# Design review: nanobody variants against a DUF4286 family protein

The target was a DUF4286 family protein from Bacteroidota.

Target sequence: MIIYNTTFSVPKKLQEAFIDFIRDEYIPLSIQNNLLVEPRLTRVFSMDENGDTSYALEFKVFTIEALEQWNSTTGKELRLLISSKFGQEIQGFATLLHTVEL

Starting nanobody, numbered sequentially along the chain: EVQLVESGGGLVKPGGSLRLSCAASGFTIKYYALFWFRQAPGKEREFVSAIDAFGFPKYADSVKGRFTISRDNAKNSLYLQMNSLRAEDTAVYYCVTQNILEDDPPVYWGQGTLVTVSS

Structure prediction before any mutation:
């Protein structure tokens, strides 16, 4: 099981619009083909001096191949949509995580 | 053997443009986050731009709107389009990679390409 995480840096003035976009557009589009599942949005406690906040949006995906398929279609569309809506004021950066057994 | 080779540096007047390339060999960049860093004489290395394995670009504030990062996985290459160049952009530019599938991955650096912005 892979966790696909995208960390977004979000100016304070855009936080409400960002959360609305994630809830109403990003997540529904992300999960509609059943390749990514179990969305979770979290906010990092700390902020920088300008009030910018980091949000982590996580999905579960079963295989790298499924993630690649998702990214080549839906992921590409979503990156264009973010750029269209927020320009360069919101930047994302993706990481992959594995569960560590305890 | 893992190698990163930067090219496209040179002398350019203020307001000019350059396109940097980084050719990777010995591995495929498909599963790598890719970075541009630069180092001006007497300064520490500083972040310029990144593009993750999935295509999200990121830029330092000092270059936003002037520089564009891109990747071409089929050509195993990273690019930096630099427009509206300023004297403060003068530096050696380095291509840097990090594998996204490994725990504690090694970071690879290229040899660098010199960009000089001068009248």
């Amino acid at each position: 099981m892979i966790i696909y995480n995208t960390t977004f840096s979000v100016p304070k003035k855009l936080q409400e619009a960002f959360i609305d976009f994630i809830r109403d557009e990003y997540i529904p589009l992300s999960i509609q083909n059943n390749l990514l599942v179990e969305p979770r949005l979290t906010r990092v406690f700390s902020m920088d001096e300008n009030g910018d906040t980091s949000y982590a949006l996580e999905f579960k995906v079963f295989t790298i191949e499924a993630l690649e398929q998702w990214n080549s279609t839906t992921g590409k569309e979503l990156r264009l949509l973010i750029s269209s809506k927020f320009g360069q004021e919101i930047q994302g950066f993706a990481t992959l995580l594995h569960t560590v057994e305890l | 053997e893992v190698q990163l080779v930067e090219s496209g540096g040179g002398l350019v007047k203020p307001g000019g443009s350059l396109r940097l390339s980084c050719a990777a060999s010995g591995f495929t960049i498909k599963y790598y986050a890719l970075f541009w860093f630069r180092q001006a004489p007497g300064k520490e290395r500083e972040f310029v731009s990144a593009i993750d394995a999935f295509g999200f670009p990121k830029y330092a504030d000092s270059v936003k709107g002037r520089f564009t990062i891109s990747r071409d996985n089929a050509k195993n290459s990273l690019y930096l389009q630099m427009n509206s160049l300023r004297a403060e952009d003068t530096a050696v530019y380095y291509c840097v990679t990090q594998n996204i599938l490994e725990d504690d991955p090694p970071v690879y650096w290229g040899q660098g390409t010199l960009v000089t912005v001068s009248s």

All structures and effects on binding described here were predicted by computation, and none was measured in a laboratory.

## Step 1: Y31I

Tyr31, in the binder's CDR1, rested against target Ile64 and hydrogen bonded to target Glu68, both helical residues. Its replacement with isoleucine was computed to be unfavorable, and the start remained the parent sequence. The variant could not be placed reliably on the target. Isoleucine has neither a ring nor a hydroxyl, so it probably could not serve both partners.

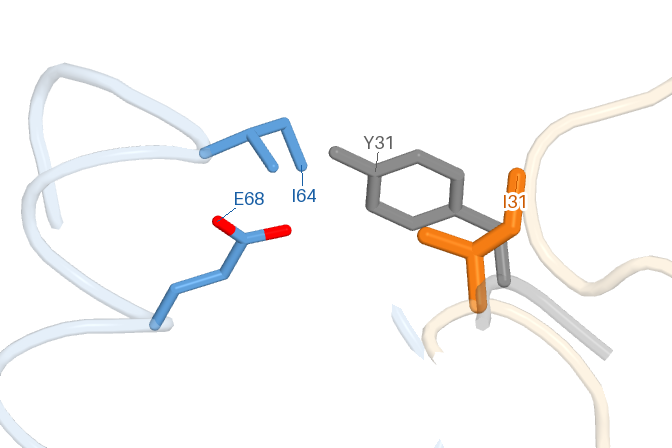
Y31I beside target Ile64 and Glu68, with the old side chain gray, the new one orange and target residues blue. In every panel, a dashed line is a polar contact in that particular model; the discussion ignores those that don't recur across predictions.

## Step 2: F54W

In CDR2, Phe54 sat among target Tyr4, Leu67, Asn71, Ala94 and Leu96, while its backbone hydrogen bonded to target Asn71 and Arg79. Tryptophan here was computed to be favorable, and F54W entered the parent sequence. Trp54 kept the same partners, although binder Ile100 lost its packing against target Leu96. The larger ring may have filled the space between helix and strands more fully.

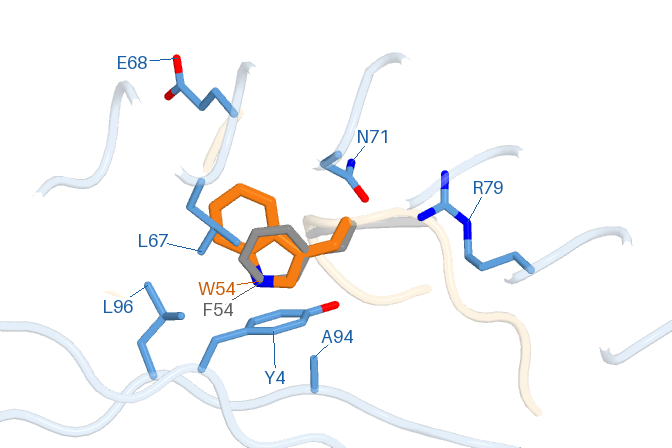
F54W among target Tyr4, Leu67, Glu68, Asn71, Arg79, Ala94 and Leu96.

## Step 3: F56W

This edit enlarged CDR2 Phe56, which lay against target Thr6, Phe8, Arg79, Ile82 and Gly92. The change was computed to be favorable and was carried forward. Trp56 retained those contacts, reached target Tyr26 and Phe93, and formed a hydrogen bond to target Tyr4. Indole offers a broad face and an NH donor, which likely suited a pocket with both aromatic and polar groups.

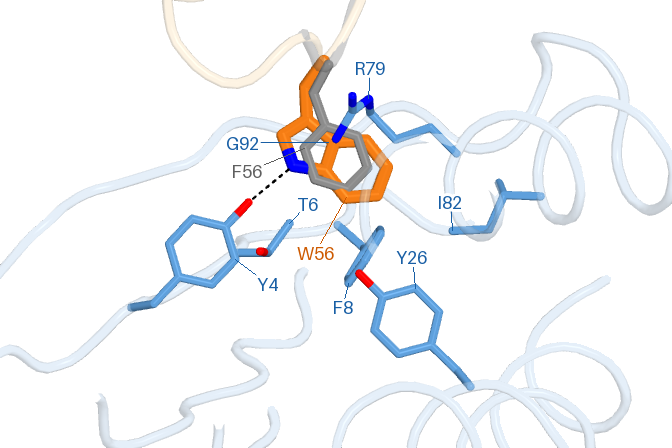
F56W with target Tyr4, Thr6, Phe8, Tyr26, Arg79, Ile82 and Gly92.

## Step 4: W54F

With Trp56 in place, binder position 54 was returned to phenylalanine. Trp54 had been touching target Tyr4, Ile64, Leu67, Glu68, Asn71, Ala94 and Leu96. The computed effect was about neutral, and the parent sequence kept tryptophan. Phe54 preserved the backbone hydrogen bonds but did not reach Ile64 or Glu68, and binder Tyr31 also came away from Ile64. The contacts did not explain the contrast with step 2, though the larger ring may have mattered less once Trp56 was present.

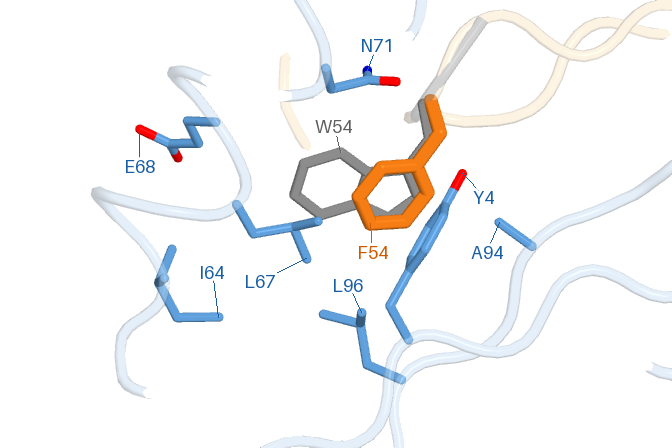
W54F among target Tyr4, Ile64, Leu67, Glu68, Asn71, Ala94 and Leu96.

## Step 5: K58E

Lys58 of CDR2, which only grazed target Gln91, had its charge reversed. Glutamate was computed to be strongly unfavorable, so lysine stayed. No dependable binding arrangement emerged, and the faint original contact did not account for so large an effect. A negative charge may have been poorly tolerated here, or lysine may have supported the shape of CDR2.

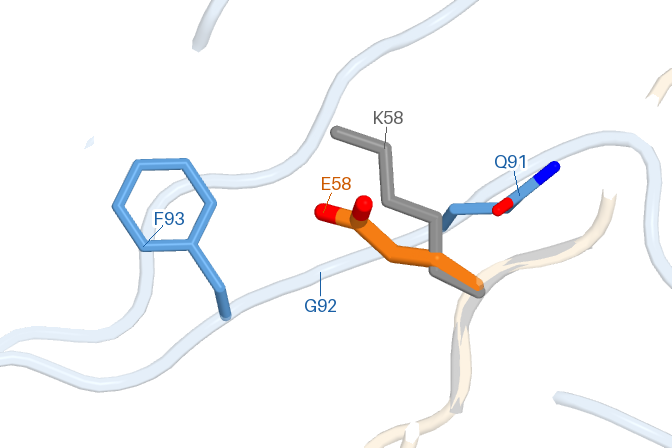
K58E laid onto the earlier design's pose, with target Gln91, Gly92 and Phe93.

## Step 6: D52Y

Tyrosine replaced CDR2 Asp52, which hydrogen bonded to the backbone of target Ala94 in a strand. Computed to be highly unfavorable, the edit was dropped. The model could not settle on a complex. The likely cause was loss of a short polar group positioned to meet the target backbone, perhaps compounded by the bulk of the ring.

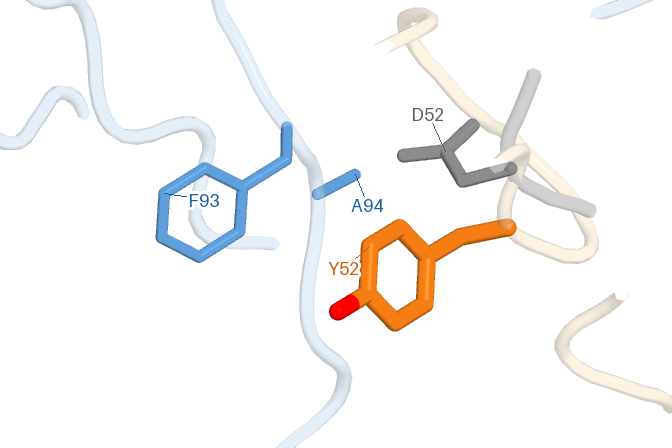
D52Y next to target Phe93 and Ala94.

## Step 7: A33D

Ala33 in CDR1 had no consistent contact with the target before it was changed to aspartate. The edit was computed to be strongly favorable and joined the parent sequence. Asp33 lay against target Phe93, and binder Ala50, Asp52 and Lys58 gained contact with that residue too. Binder Trp54 lost target Ala94, and a backbone hydrogen bond between binder Phe67 and target Gln88 disappeared. Aspartate is not an obvious partner for a phenyl ring, so the benefit probably came from the binder settling differently around Phe93.

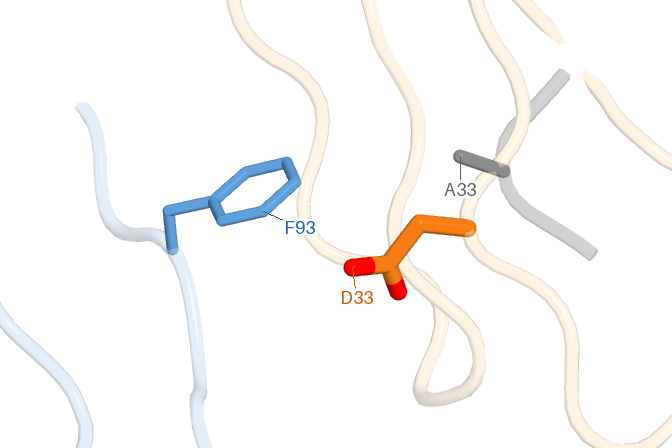
A33D beside target Phe93.

## Step 8: D52V

Binder Asp52, now touching target Phe93 as well as bonding to the Ala94 backbone, was exchanged for valine. The result was computed to be very unfavorable, and aspartate was retained. The variant's position on the target was uncertain. Valine is close to aspartate in size but its side chain cannot hydrogen bond, which suggested that bulk alone had not explained step 6.

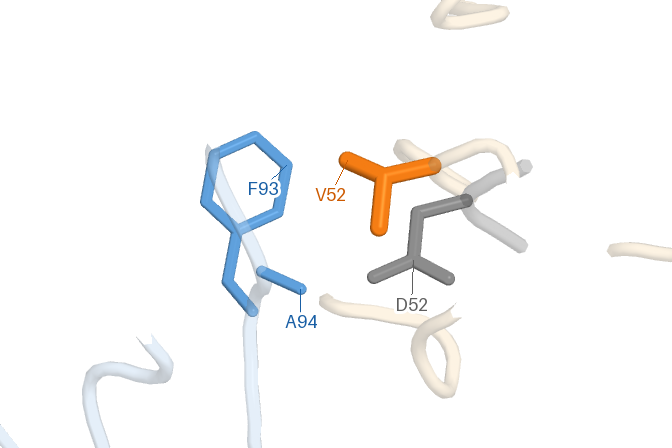
D52V with target Phe93 and Ala94.

## Step 9: P57T

Threonine took the place of CDR2 Pro57, which brushed target Gln91 and Gly92. This was computed to be favorable, and the parent sequence acquired P57T. Thr57 touched the same residues just as lightly, while binder Ile100 lost packing against target Leu96, so the contacts offered no explanation. Removing proline frees the backbone and restores an amide NH, which may have eased the geometry next to binder Trp56.

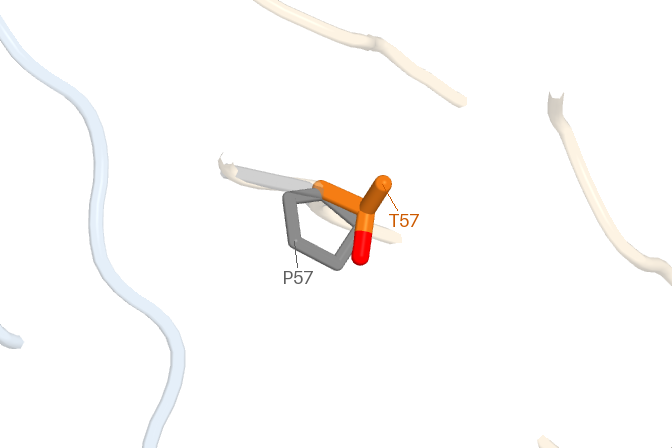
P57T, with no target residue near enough to be drawn.

## Step 10: Y59R

Tyr59 in CDR2 made a backbone hydrogen bond to target Gln91. Substituting arginine was computed to be roughly neutral, leaving the parent sequence unchanged. Arg59 kept the backbone bond, added another hydrogen bond to Gln91, and lay along target Gln88 and Gln91. The shared backbone interaction may have been what counted, with the new contacts merely repaying the cost of ordering a flexible side chain.

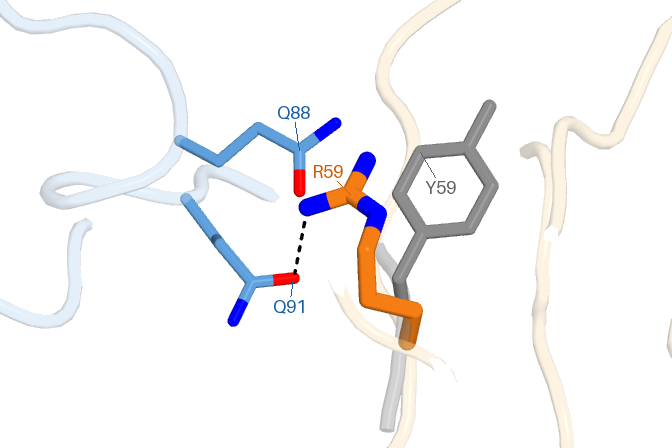
Y59R alongside target Gln88 and Gln91.

## Step 11: I100K

In CDR3, Ile100 made glancing contact with target Leu96. Lysine at this position was computed to be unfavorable and was not adopted. Lys100 instead skimmed target Ala94 and Thr95, with no salt bridge or hydrogen bond. An unpaired charge was plausibly a poorer neighbor for this largely nonpolar patch than isoleucine.

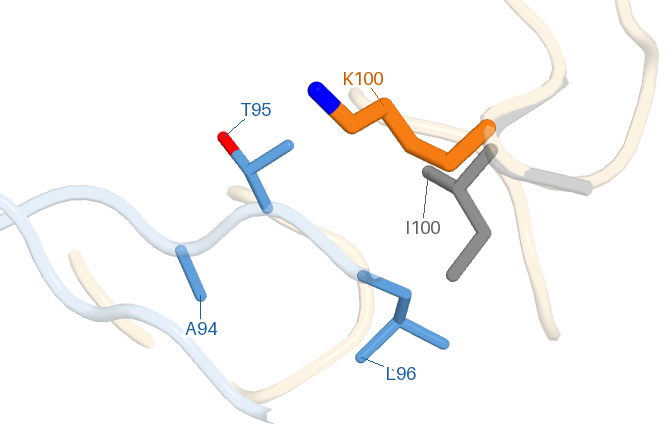
I100K near target Ala94, Thr95 and Leu96.

## Step 12: W54Q

Glutamine replaced binder Trp54, which spanned target Tyr4, Ile64, Leu67, Glu68, Asn71 and Leu96. The exchange was computed to be strongly unfavorable, and tryptophan stayed. Gln54 kept the backbone hydrogen bonds to target Asn71 and Arg79 but packed only against Tyr4 and Ala94. Binder Tyr31 also lost its packing with target Ile64 and Glu68. The backbone bonds were apparently insufficient without an aromatic ring to fill the site.

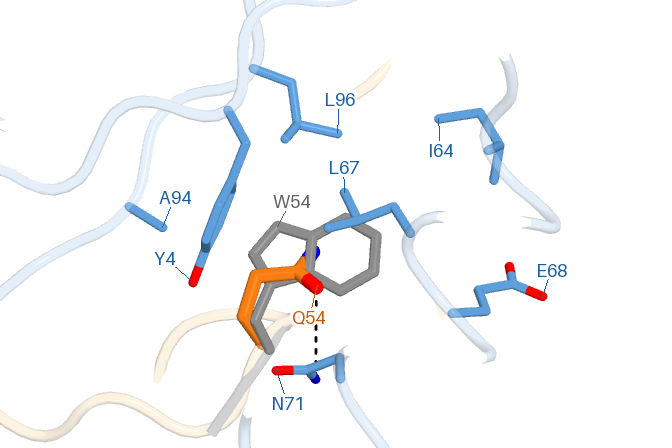
W54Q among target Tyr4, Ile64, Leu67, Glu68, Asn71, Ala94 and Leu96.

## Step 13: D52V

Valine was tried at binder position 52 in the parent sequence that now carried Thr57. Asp52 still met target Phe93 and the backbone of Ala94. As in step 8, the edit was computed to be very unfavorable and was discarded. Again no trustworthy complex was predicted, suggesting that P57T had not relieved the dependence on aspartate's hydrogen bond.

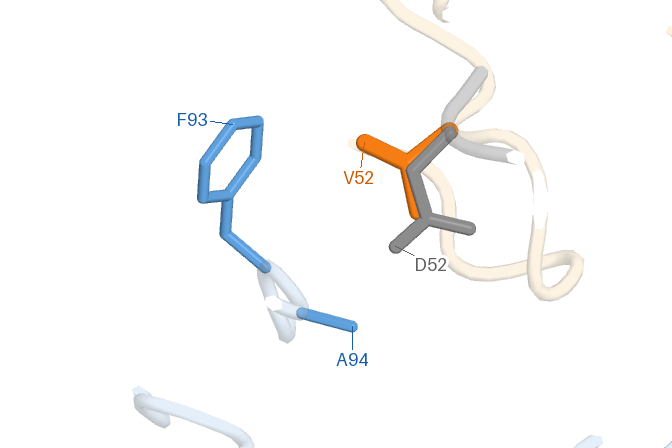
D52V beside target Phe93 and Ala94.

## Step 14: W56Y

Binder Trp56 hydrogen bonded to target Tyr4 and contacted target Thr6, Phe8, Tyr26, Arg79, Ile82, Gly92 and Phe93. A change to tyrosine was computed to be unfavorable, so the parent sequence stood. Tyr56 hydrogen bonded to Tyr26 rather than Tyr4 and no longer reached Ile82 or Phe93, while binder Trp54 regained target Ala94. Like phenylalanine, tyrosine probably left part of the pocket unfilled.

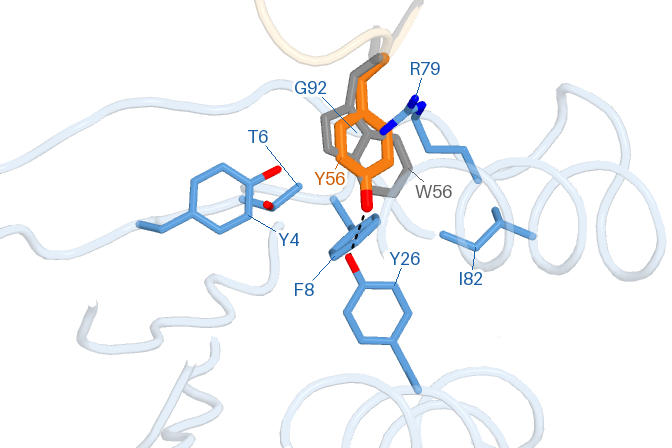
W56Y with target Tyr4, Thr6, Phe8, Tyr26, Arg79, Ile82 and Gly92.

## Step 15: G55W

Gly55, between the two CDR2 tryptophans, made only marginal contact with target Arg79. Placing a third tryptophan there was computed to make little difference, and glycine was kept. Trp55 leaned on Arg79, and binder Trp54, Ile100 and Leu101 gained contact with target Ala94, Leu96 and Ile64, respectively. The added packing may have been offset by the loss of glycine's backbone freedom.

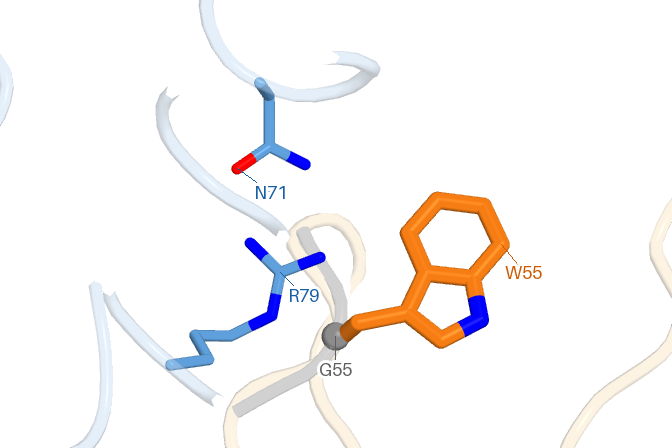
G55W near target Asn71 and Arg79.

## Step 16: I100P

Proline was introduced in place of CDR3 Ile100, which lay just within reach of target Leu96. The outcome was computed to be unfavorable, and isoleucine remained. Pro100 had no persistent target contact, although binder Leu101 took up Leu96 and binder Trp54 touched target Ala94. Proline may have distorted the loop. Together with step 11, this suggested that isoleucine contributed more than its light contact implied.

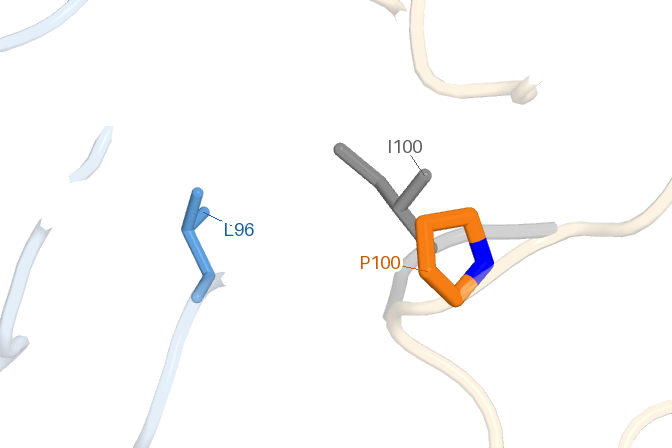
I100P beside target Leu96.

## Step 17: W54R

Arginine was substituted for binder Trp54, whose ring bridged the target's strand residues Tyr4 and Leu96 and its helical Ile64, Leu67, Glu68 and Asn71. This edit was computed to be strongly unfavorable and was left out. The variant had no well-defined placement on the target. Despite the nearby Glu68, a flexible, charged side chain was probably a poor fit for a site lined with leucines and isoleucine.

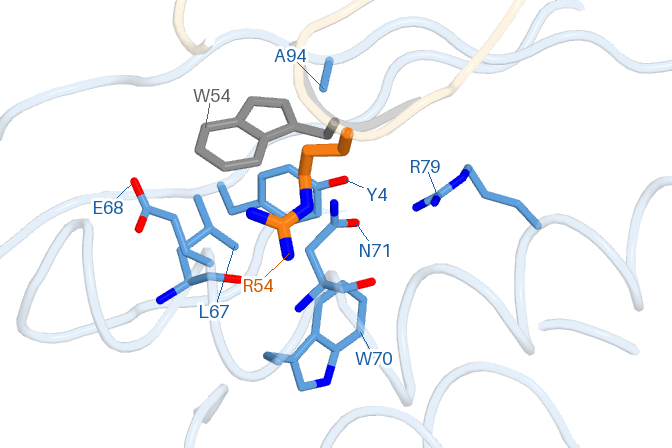
W54R laid onto the earlier design's pose, with target Tyr4, Leu67, Glu68, Trp70, Asn71, Arg79 and Ala94.

## The resulting design

The best design overall was A33D+F54W+F56W+P57T. It was computed to be far more favorable than the start, and its interface was predicted with confidence.

Final sequence: EVQLVESGGGLVKPGGSLRLSCAASGFTIKYYDLFWFRQAPGKEREFVSAIDAWGWTKYADSVKGRFTISRDNAKNSLYLQMNSLRAEDTAVYYCVTQNILEDDPPVYWGQGTLVTVSS

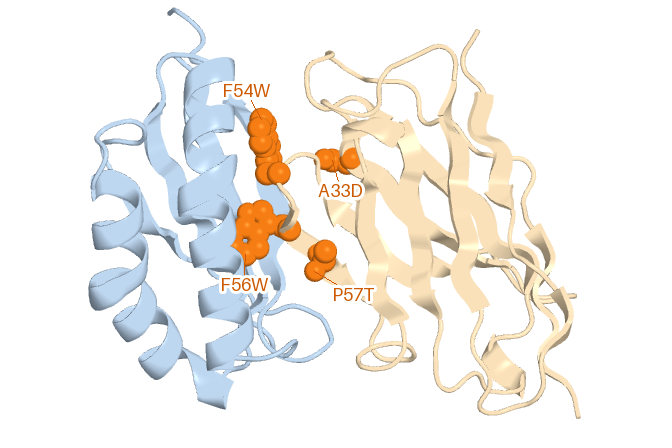
The whole final complex, with the target pale blue, the binder pale orange and the side chains that differ from the start as orange spheres.

## What the predictions favored

CDR2 carried most of the modelled interface, setting two aromatic side chains between the target's helices and strands. At binder position 56, the predictions favored tryptophan over phenylalanine or tyrosine. Position 54 needed an aromatic ring, with tryptophan ahead of phenylalanine in one background and level with it in another.

Along the target strand from Gln91 to Ala94, the predictions favored binder Asp52 at the Ala94 backbone, aspartate over alanine at 33, threonine over proline at 57, and lysine over glutamate at 58. In the final model, binder Asp33, Phe35, Ala50, Asp52 and Lys58 gathered around target Phe93. On the helical side, binder Tyr31 was preferred to isoleucine beside target Ile64 and Glu68. The salt bridge from binder Lys30 to Glu68 was never tested.

The predicted changes most worth avoiding in the binder were glutamine or arginine at 54, tyrosine or valine at 52, and glutamate at 58. Lysine or proline in place of Ile100 carried a smaller penalty, so even lightly touching residues were not safe to replace freely. Extra contacts from tryptophan at 55 or arginine at 59 brought no computed gain in binding.